Interviewer: Our target is a bacterial ATP-dependent Clp protease adapter protein, and a 91-residue minibinder covers a mostly helical patch of its surface.

The target sequence is: MLYFDRNKNFDLLSKAIIDKELKDLFQTEKSKKYAVILHNDRFNSVEYVTKVIKDVFNYSMSKSIWLMLKAHFTGKSTLWIGSQKKAEEKKNKMISYGPDPGMVHRGAQPLQVTVEQCE

The starting binder is: EEEEEEEEGEGEMTKEELREALELLNEFFEKIRKRDFKSPEGQEAQRKLVQLFPSYFKELFEKLEAGTLTQSEADEAIKTFTDLANQALNQ

What does that patch look like?

Designer: One target helix presents Met61, Ser62, Lys63, Ile65, Trp66, Leu69, Lys70 and Phe73, with Val46 nearby on another. The binder lays its second and fourth helices across them. All structures and binding effects here are computed estimates, which experiments would have to confirm.

Interviewer: We begin with E20Q. The binder's Glu20 rests against the target's Trp66 and Lys70. What happens?

Designer: Predicted binding is much weaker, and no reliable pose emerges. Glutamine keeps the size but drops the negative charge, so attraction to Lys70 may matter. The starting design remains the running best.

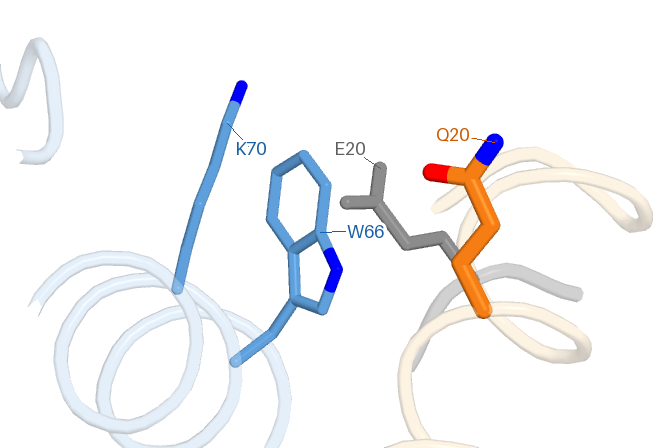
E20Q beside Trp66 and Lys70, with the old side chain gray, the new one orange and target residues blue. These views use one predicted model apiece and draw its polar contacts as dashes; the description keeps to bonds found in a majority of the models.

Interviewer: What about G11A, L25S and E27K together? Gly11 has no steady contact, Leu25 grazes the target's Leu69, and Glu27 lies against its Phe73.

Designer: Again predicted binding is far weaker, with no dependable placement. The charge reversal at 27 is a suspect on this lysine-bearing surface, but this variant cannot separate the three mutations.

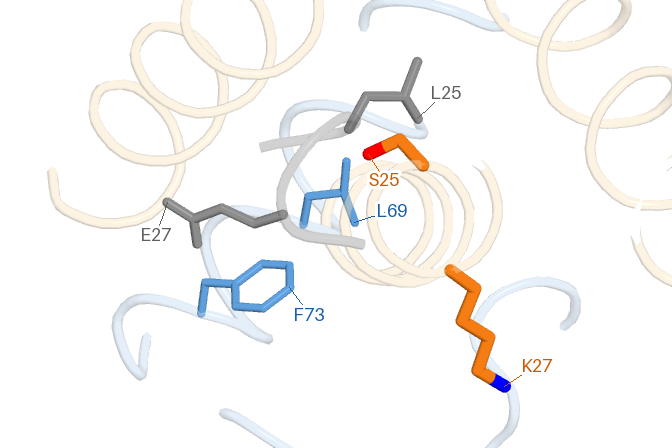
E27K and L25S overlaid near the target's Leu69 and Phe73.

Interviewer: Next come E41I, A74L and I78L. Glu41 makes no lasting contact, Ala74 brushes the target's Ser62, and Ile78 sits against Ser62 and Ile65.

Designer: Predicted binding is stronger, and all three enter the running best. Leu74 now packs against Ser62, Leu78 keeps both partners, and Ile41 stays uninvolved. Fuller packing around Ser62 is a plausible reason, though no mutation is isolated.

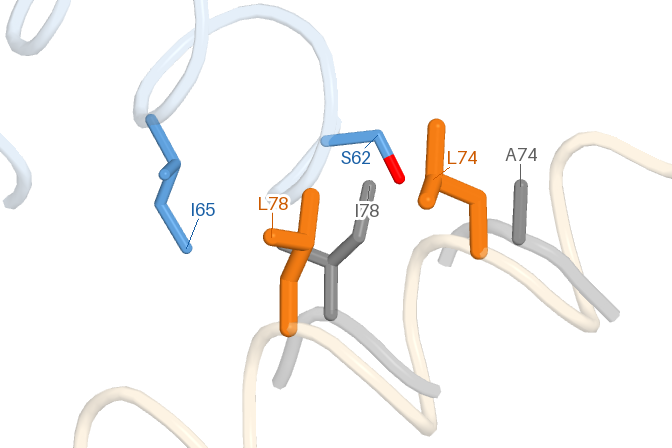
I78L and A74L with the target's Ser62 and Ile65.

Interviewer: And E17W with L78F? Glu17 touches the target's Trp66, while Leu78 meets Ser62 and Ile65.

Designer: The pair makes predicted binding much weaker and leaves the pose uncertain. Two large rings may crowd the interface, or the lost negative charge may matter. Either mutation could be responsible.

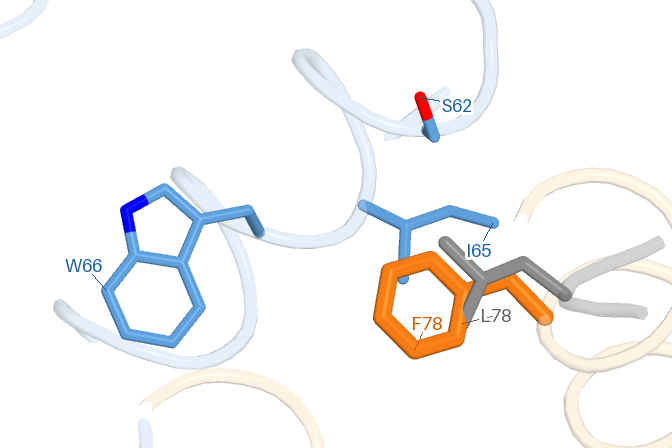
L78F near the target's Ser62, Ile65 and Trp66.

Interviewer: M13L changes a binder loop residue that lies across the target's Ser62, Lys63 and Trp66. How does it fare?

Designer: Predicted binding is weaker, so methionine stays. Leucine touches the same residues, and the backbone of binder Gly11 even gains a hydrogen bond to target Ser60. The contacts don't explain the loss; perhaps an unbranched, flexible chain fits better.

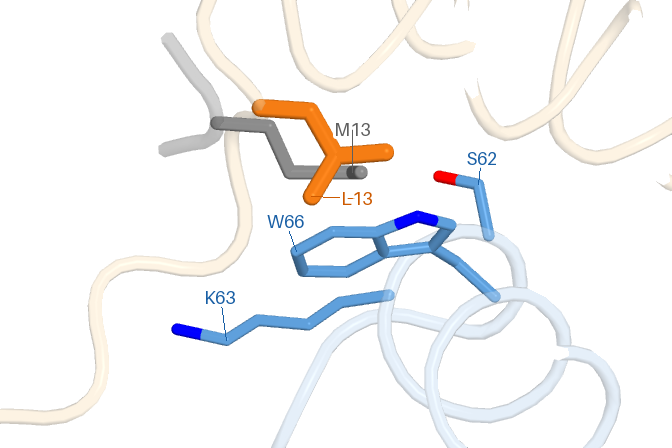
M13L against the target's Ser62, Lys63 and Trp66.

Interviewer: Then there is T82L, on the binder's fourth helix. Thr82 contacts only the target's Ile65.

Designer: This gives stronger predicted binding and joins the running best. Leu82 keeps Ile65 and also reaches Val46, Glu47 and Thr50. A longer nonpolar side chain probably buries more surface by spanning the two target helices, and leucine also suits a helix better than threonine.

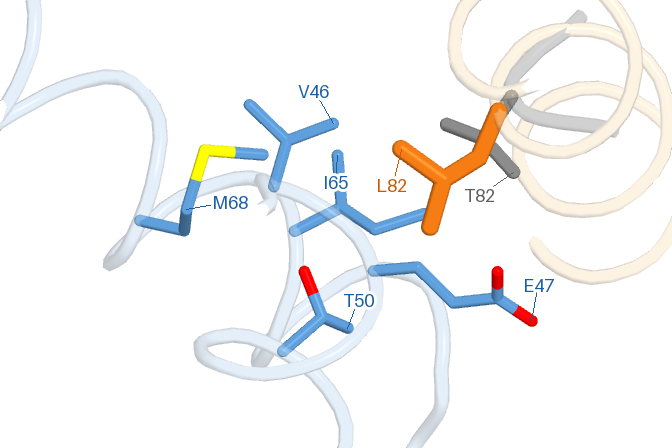
T82L among the target's Val46, Glu47, Thr50, Ile65 and Met68.

Interviewer: Consider E10D, E17D and F28R. Glu10 skims the target's Lys63, Glu17 touches Trp66, and Phe28 now nestles against Val46, Leu69, His72 and Phe73.

Designer: Predicted binding is far weaker, and the pose shifts. Asp10 has no steady partner, Asp17 forms a salt bridge with Lys63, and Arg28 retains only Phe73. Among other rearrangements, binder Glu20 loses its packing on Trp66 and Glu27 leaves Phe73. Putting a charge into a largely hydrophobic site is a likely cost, although the aspartates may contribute.

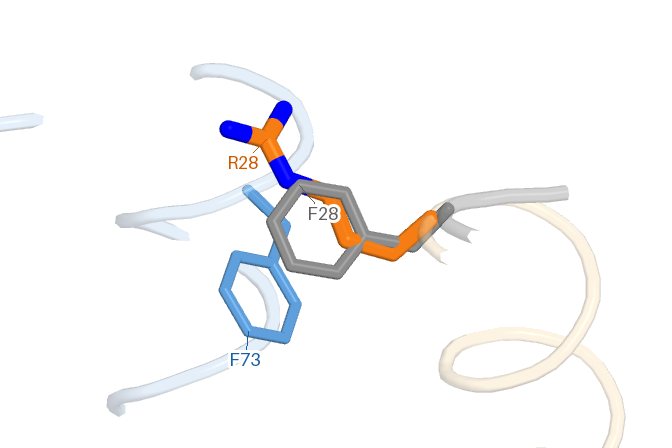
F28R in an overlay with the target's Phe73.

Interviewer: What does A21L do? The binder's Ala21 touches just the target's Trp66.

Designer: With leucine there, predicted binding is stronger, and the mutation is carried forward. Leu21 contacts Ser62 and Ile65 as well as Trp66. It seems to fill space that alanine's methyl group leaves open.

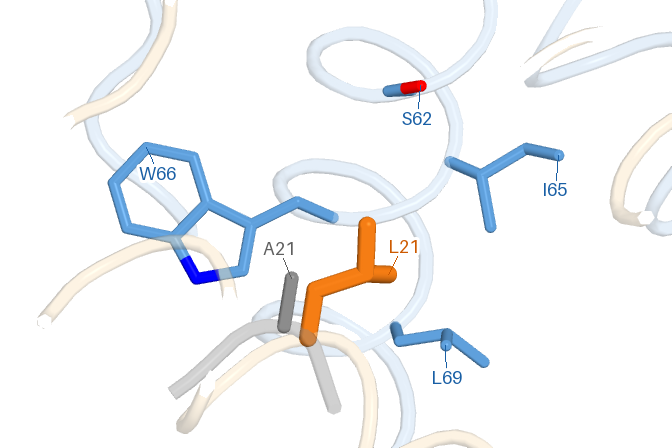
A21L beside the target's Ser62, Ile65, Trp66 and Leu69.

Interviewer: Now take E17Y, L21V and E27N. Glu17 meets the target's Trp66, Leu21 has the partners you just named, and Glu27 meets Phe73.

Designer: Much weaker predicted binding follows, without a trustworthy pose. Valine shortens the reach at 21, and two negative charges disappear. Any of these could hurt, and their shares are unknown.

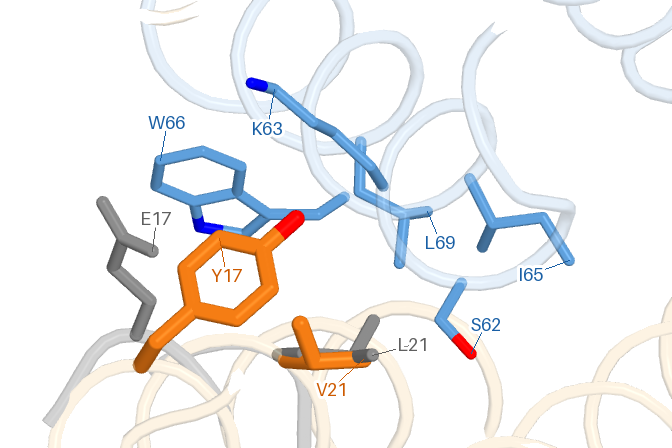
L21V and E17Y overlaid near the target's Ser62, Lys63, Ile65, Trp66 and Leu69.

Interviewer: How about L25S with L78M? Leu25 is only at the edge of the target's Leu69, and Leu78 lies against Ser62 and Ile65.

Designer: Predicted binding comes out stronger, so the running best takes both. Ser25 still only grazes Leu69, Met78 packs on Ile65 alone, and binder Gln71 loses a hydrogen bond to Ser62. Those contacts don't account for the gain, though methionine might settle more comfortably. Serine is evidently tolerated at 25 here, which turns suspicion toward its earlier companions, G11A and E27K.

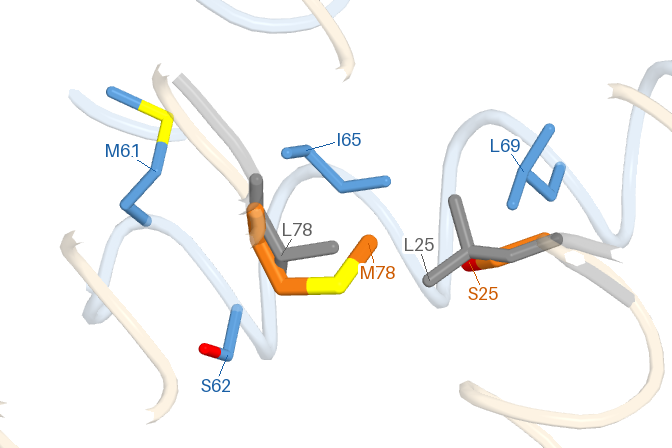
L78M and L25S with the target's Met61, Ser62, Ile65 and Leu69.

Interviewer: Another variant combines E23D, F28L and I32V. Of these, only Phe28 holds steady contacts, with the target's Val46, Leu69, His72 and Phe73.

Designer: Predicted binding is about the same, so none is adopted. Asp23 and Val32 remain uninvolved, while Leu28 keeps Leu69 and Phe73. Binder Lys31 slips off Phe73, and Asn86 gains a hydrogen bond to the backbone of target Glu47. A smaller hydrophobic residue apparently can serve at 28.

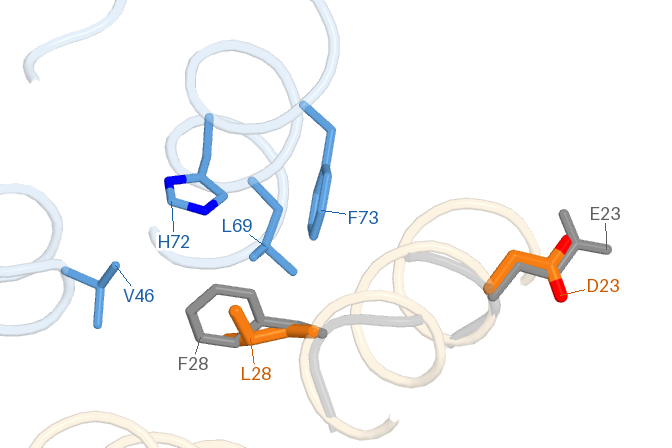
F28L and E23D, with the target's Val46, Leu69, His72 and Phe73.

Interviewer: What about E27K alone, replacing the glutamate that lies against the target's Phe73?

Designer: By itself it makes predicted binding much weaker. The binder takes a different pose, in which Lys27 has no steady contact. This mutation could therefore explain the result it shared with G11A and L25S. Lost packing may be only part of the reason, since a positive charge could also be unwelcome on the face carrying Lys70.

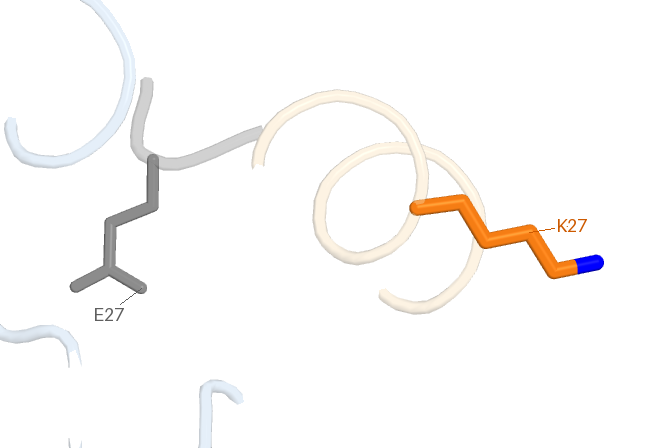
E27K in an overlay, with no target residue near enough to be drawn.

Interviewer: And K79Y? The binder's Lys79 leans on the target's Met61.

Designer: There is no real change in predicted binding, and lysine stays. Tyr79 leans on Met61 too, suggesting that either a ring or lysine's carbon chain can supply this contact.

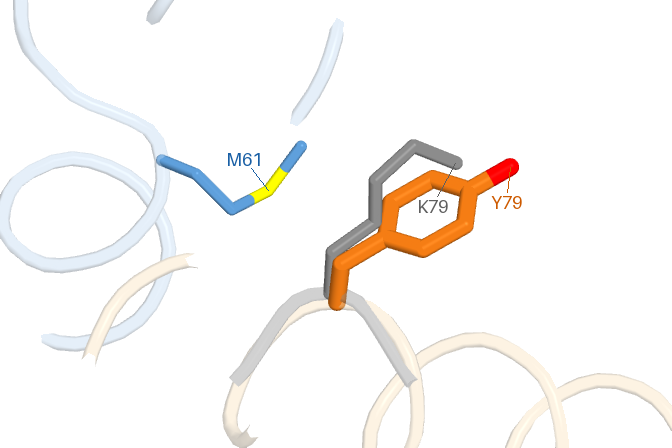
K79Y next to the target's Met61.

Interviewer: Suppose we combine F28L, K79E and N90S. Phe28 contacts the target's Val46, Leu69, His72 and Phe73, Lys79 touches Met61, and Asn90 brushes Ser45, Met103 and Arg106.

Designer: Predicted binding holds roughly level, leaving the running best unchanged. Leu28 again keeps Leu69 and Phe73, and Glu79 still touches Met61. The backbone of Ser90 forms a hydrogen bond with Arg106, and binder Asn86 forms one with the backbone of target Glu47. Charge seems unimportant at 79, although gains and losses could be cancelling.

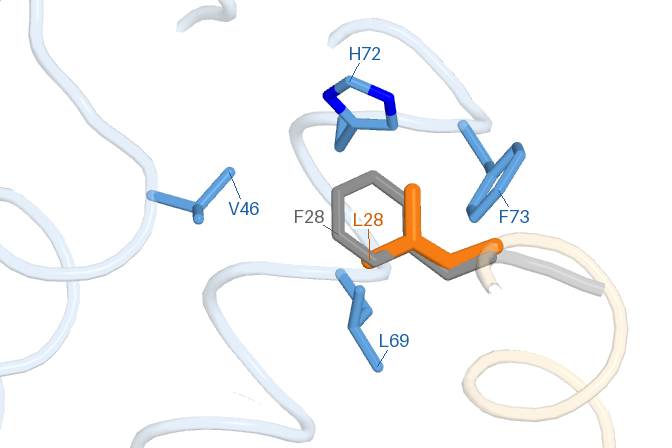
F28L facing the target's Val46, Leu69, His72 and Phe73.

Interviewer: What happens with E8Y and E27K? Glu8 is a loop residue with no steady partner, and Glu27 rests on the target's Phe73.

Designer: Far weaker binding is predicted, in a different pose where neither new residue holds a contact. That resembles E27K alone, so the lysine is the likely cause and tyrosine offers no evident rescue.

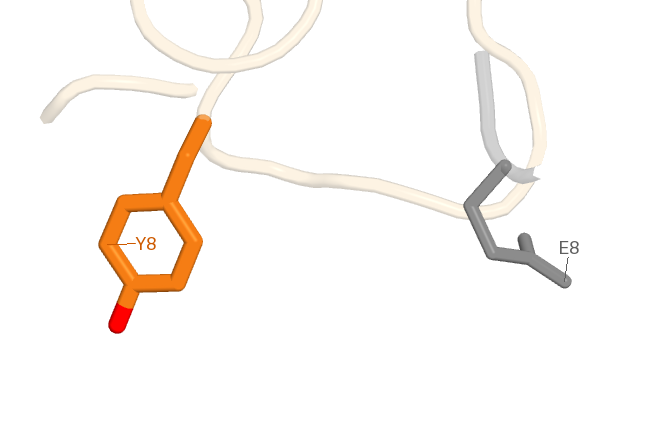
E8Y in an overlay, with no target residue within drawing range.

Interviewer: Take L21M, F28H and L89V. Leu21 meets the target's Ser62, Ile65 and Trp66, Phe28 meets Val46, Leu69, His72 and Phe73, and Leu89 grazes Val46.

Designer: Predicted binding ends up much weaker. Met21 loses Ile65, Val89 has no steady contact, and His28 keeps only Leu69 and Phe73. Leucine at 28 keeps those same two without an evident penalty, so histidine's polarity or the other mutations are likelier causes than the shorter reach.

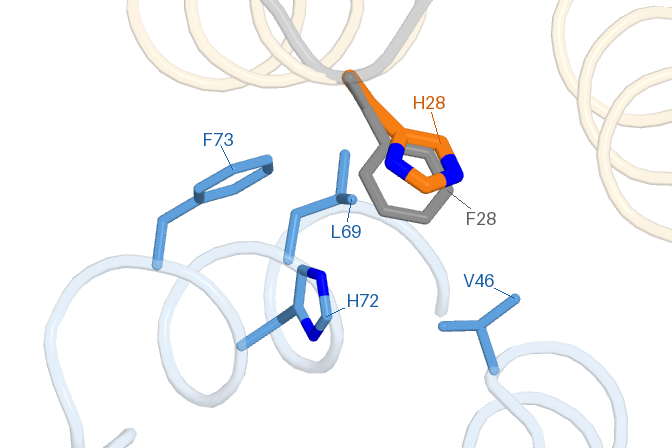
F28H near the target's Val46, Leu69, His72 and Phe73.

Interviewer: Which design is best overall?

Designer: The one carrying A21L, L25S, E41I, A74L, I78M and T82L. Its predicted binding is far stronger than the starting design's, and its interface is modelled with confidence.

Its sequence is: EEEEEEEEGEGEMTKEELRELLELSNEFFEKIRKRDFKSPIGQEAQRKLVQLFPSYFKELFEKLEAGTLTQSELDEAMKTFLDLANQALNQ

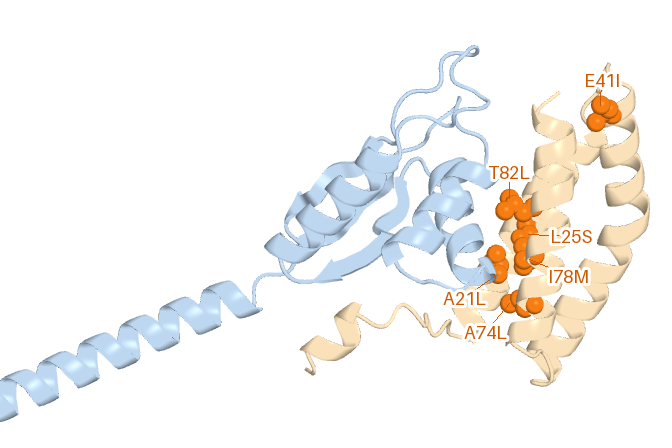
The final complex, with the target pale blue, the binder pale orange and side chains that differ from the start as orange spheres.

Interviewer: So what does this target want from a binder?

Designer: The predictions favor nonpolar side chains that fill the space around the target's Ile65, Trp66 and Leu69. The clearest cases are leucine at binder position 21 and leucine at 82, which extends toward Val46 and Thr50. Methionine is preferred to leucine at 13, and position 28 takes phenylalanine or leucine. Leu74 and Met78 fit too, though each arrived with other mutations.

Around that core, the predictions favor keeping Glu20 by the target's Trp66 and Lys70, and Glu27 by Phe73. Binder Asp75 hydrogen bonds to Ser62 but was never varied, while position 79 is permissive. Avoid glutamine at 20 and lysine at 27. On less direct evidence, be wary of polar or charged residues at 28, replacements for Glu17, and a bulky ring at 78.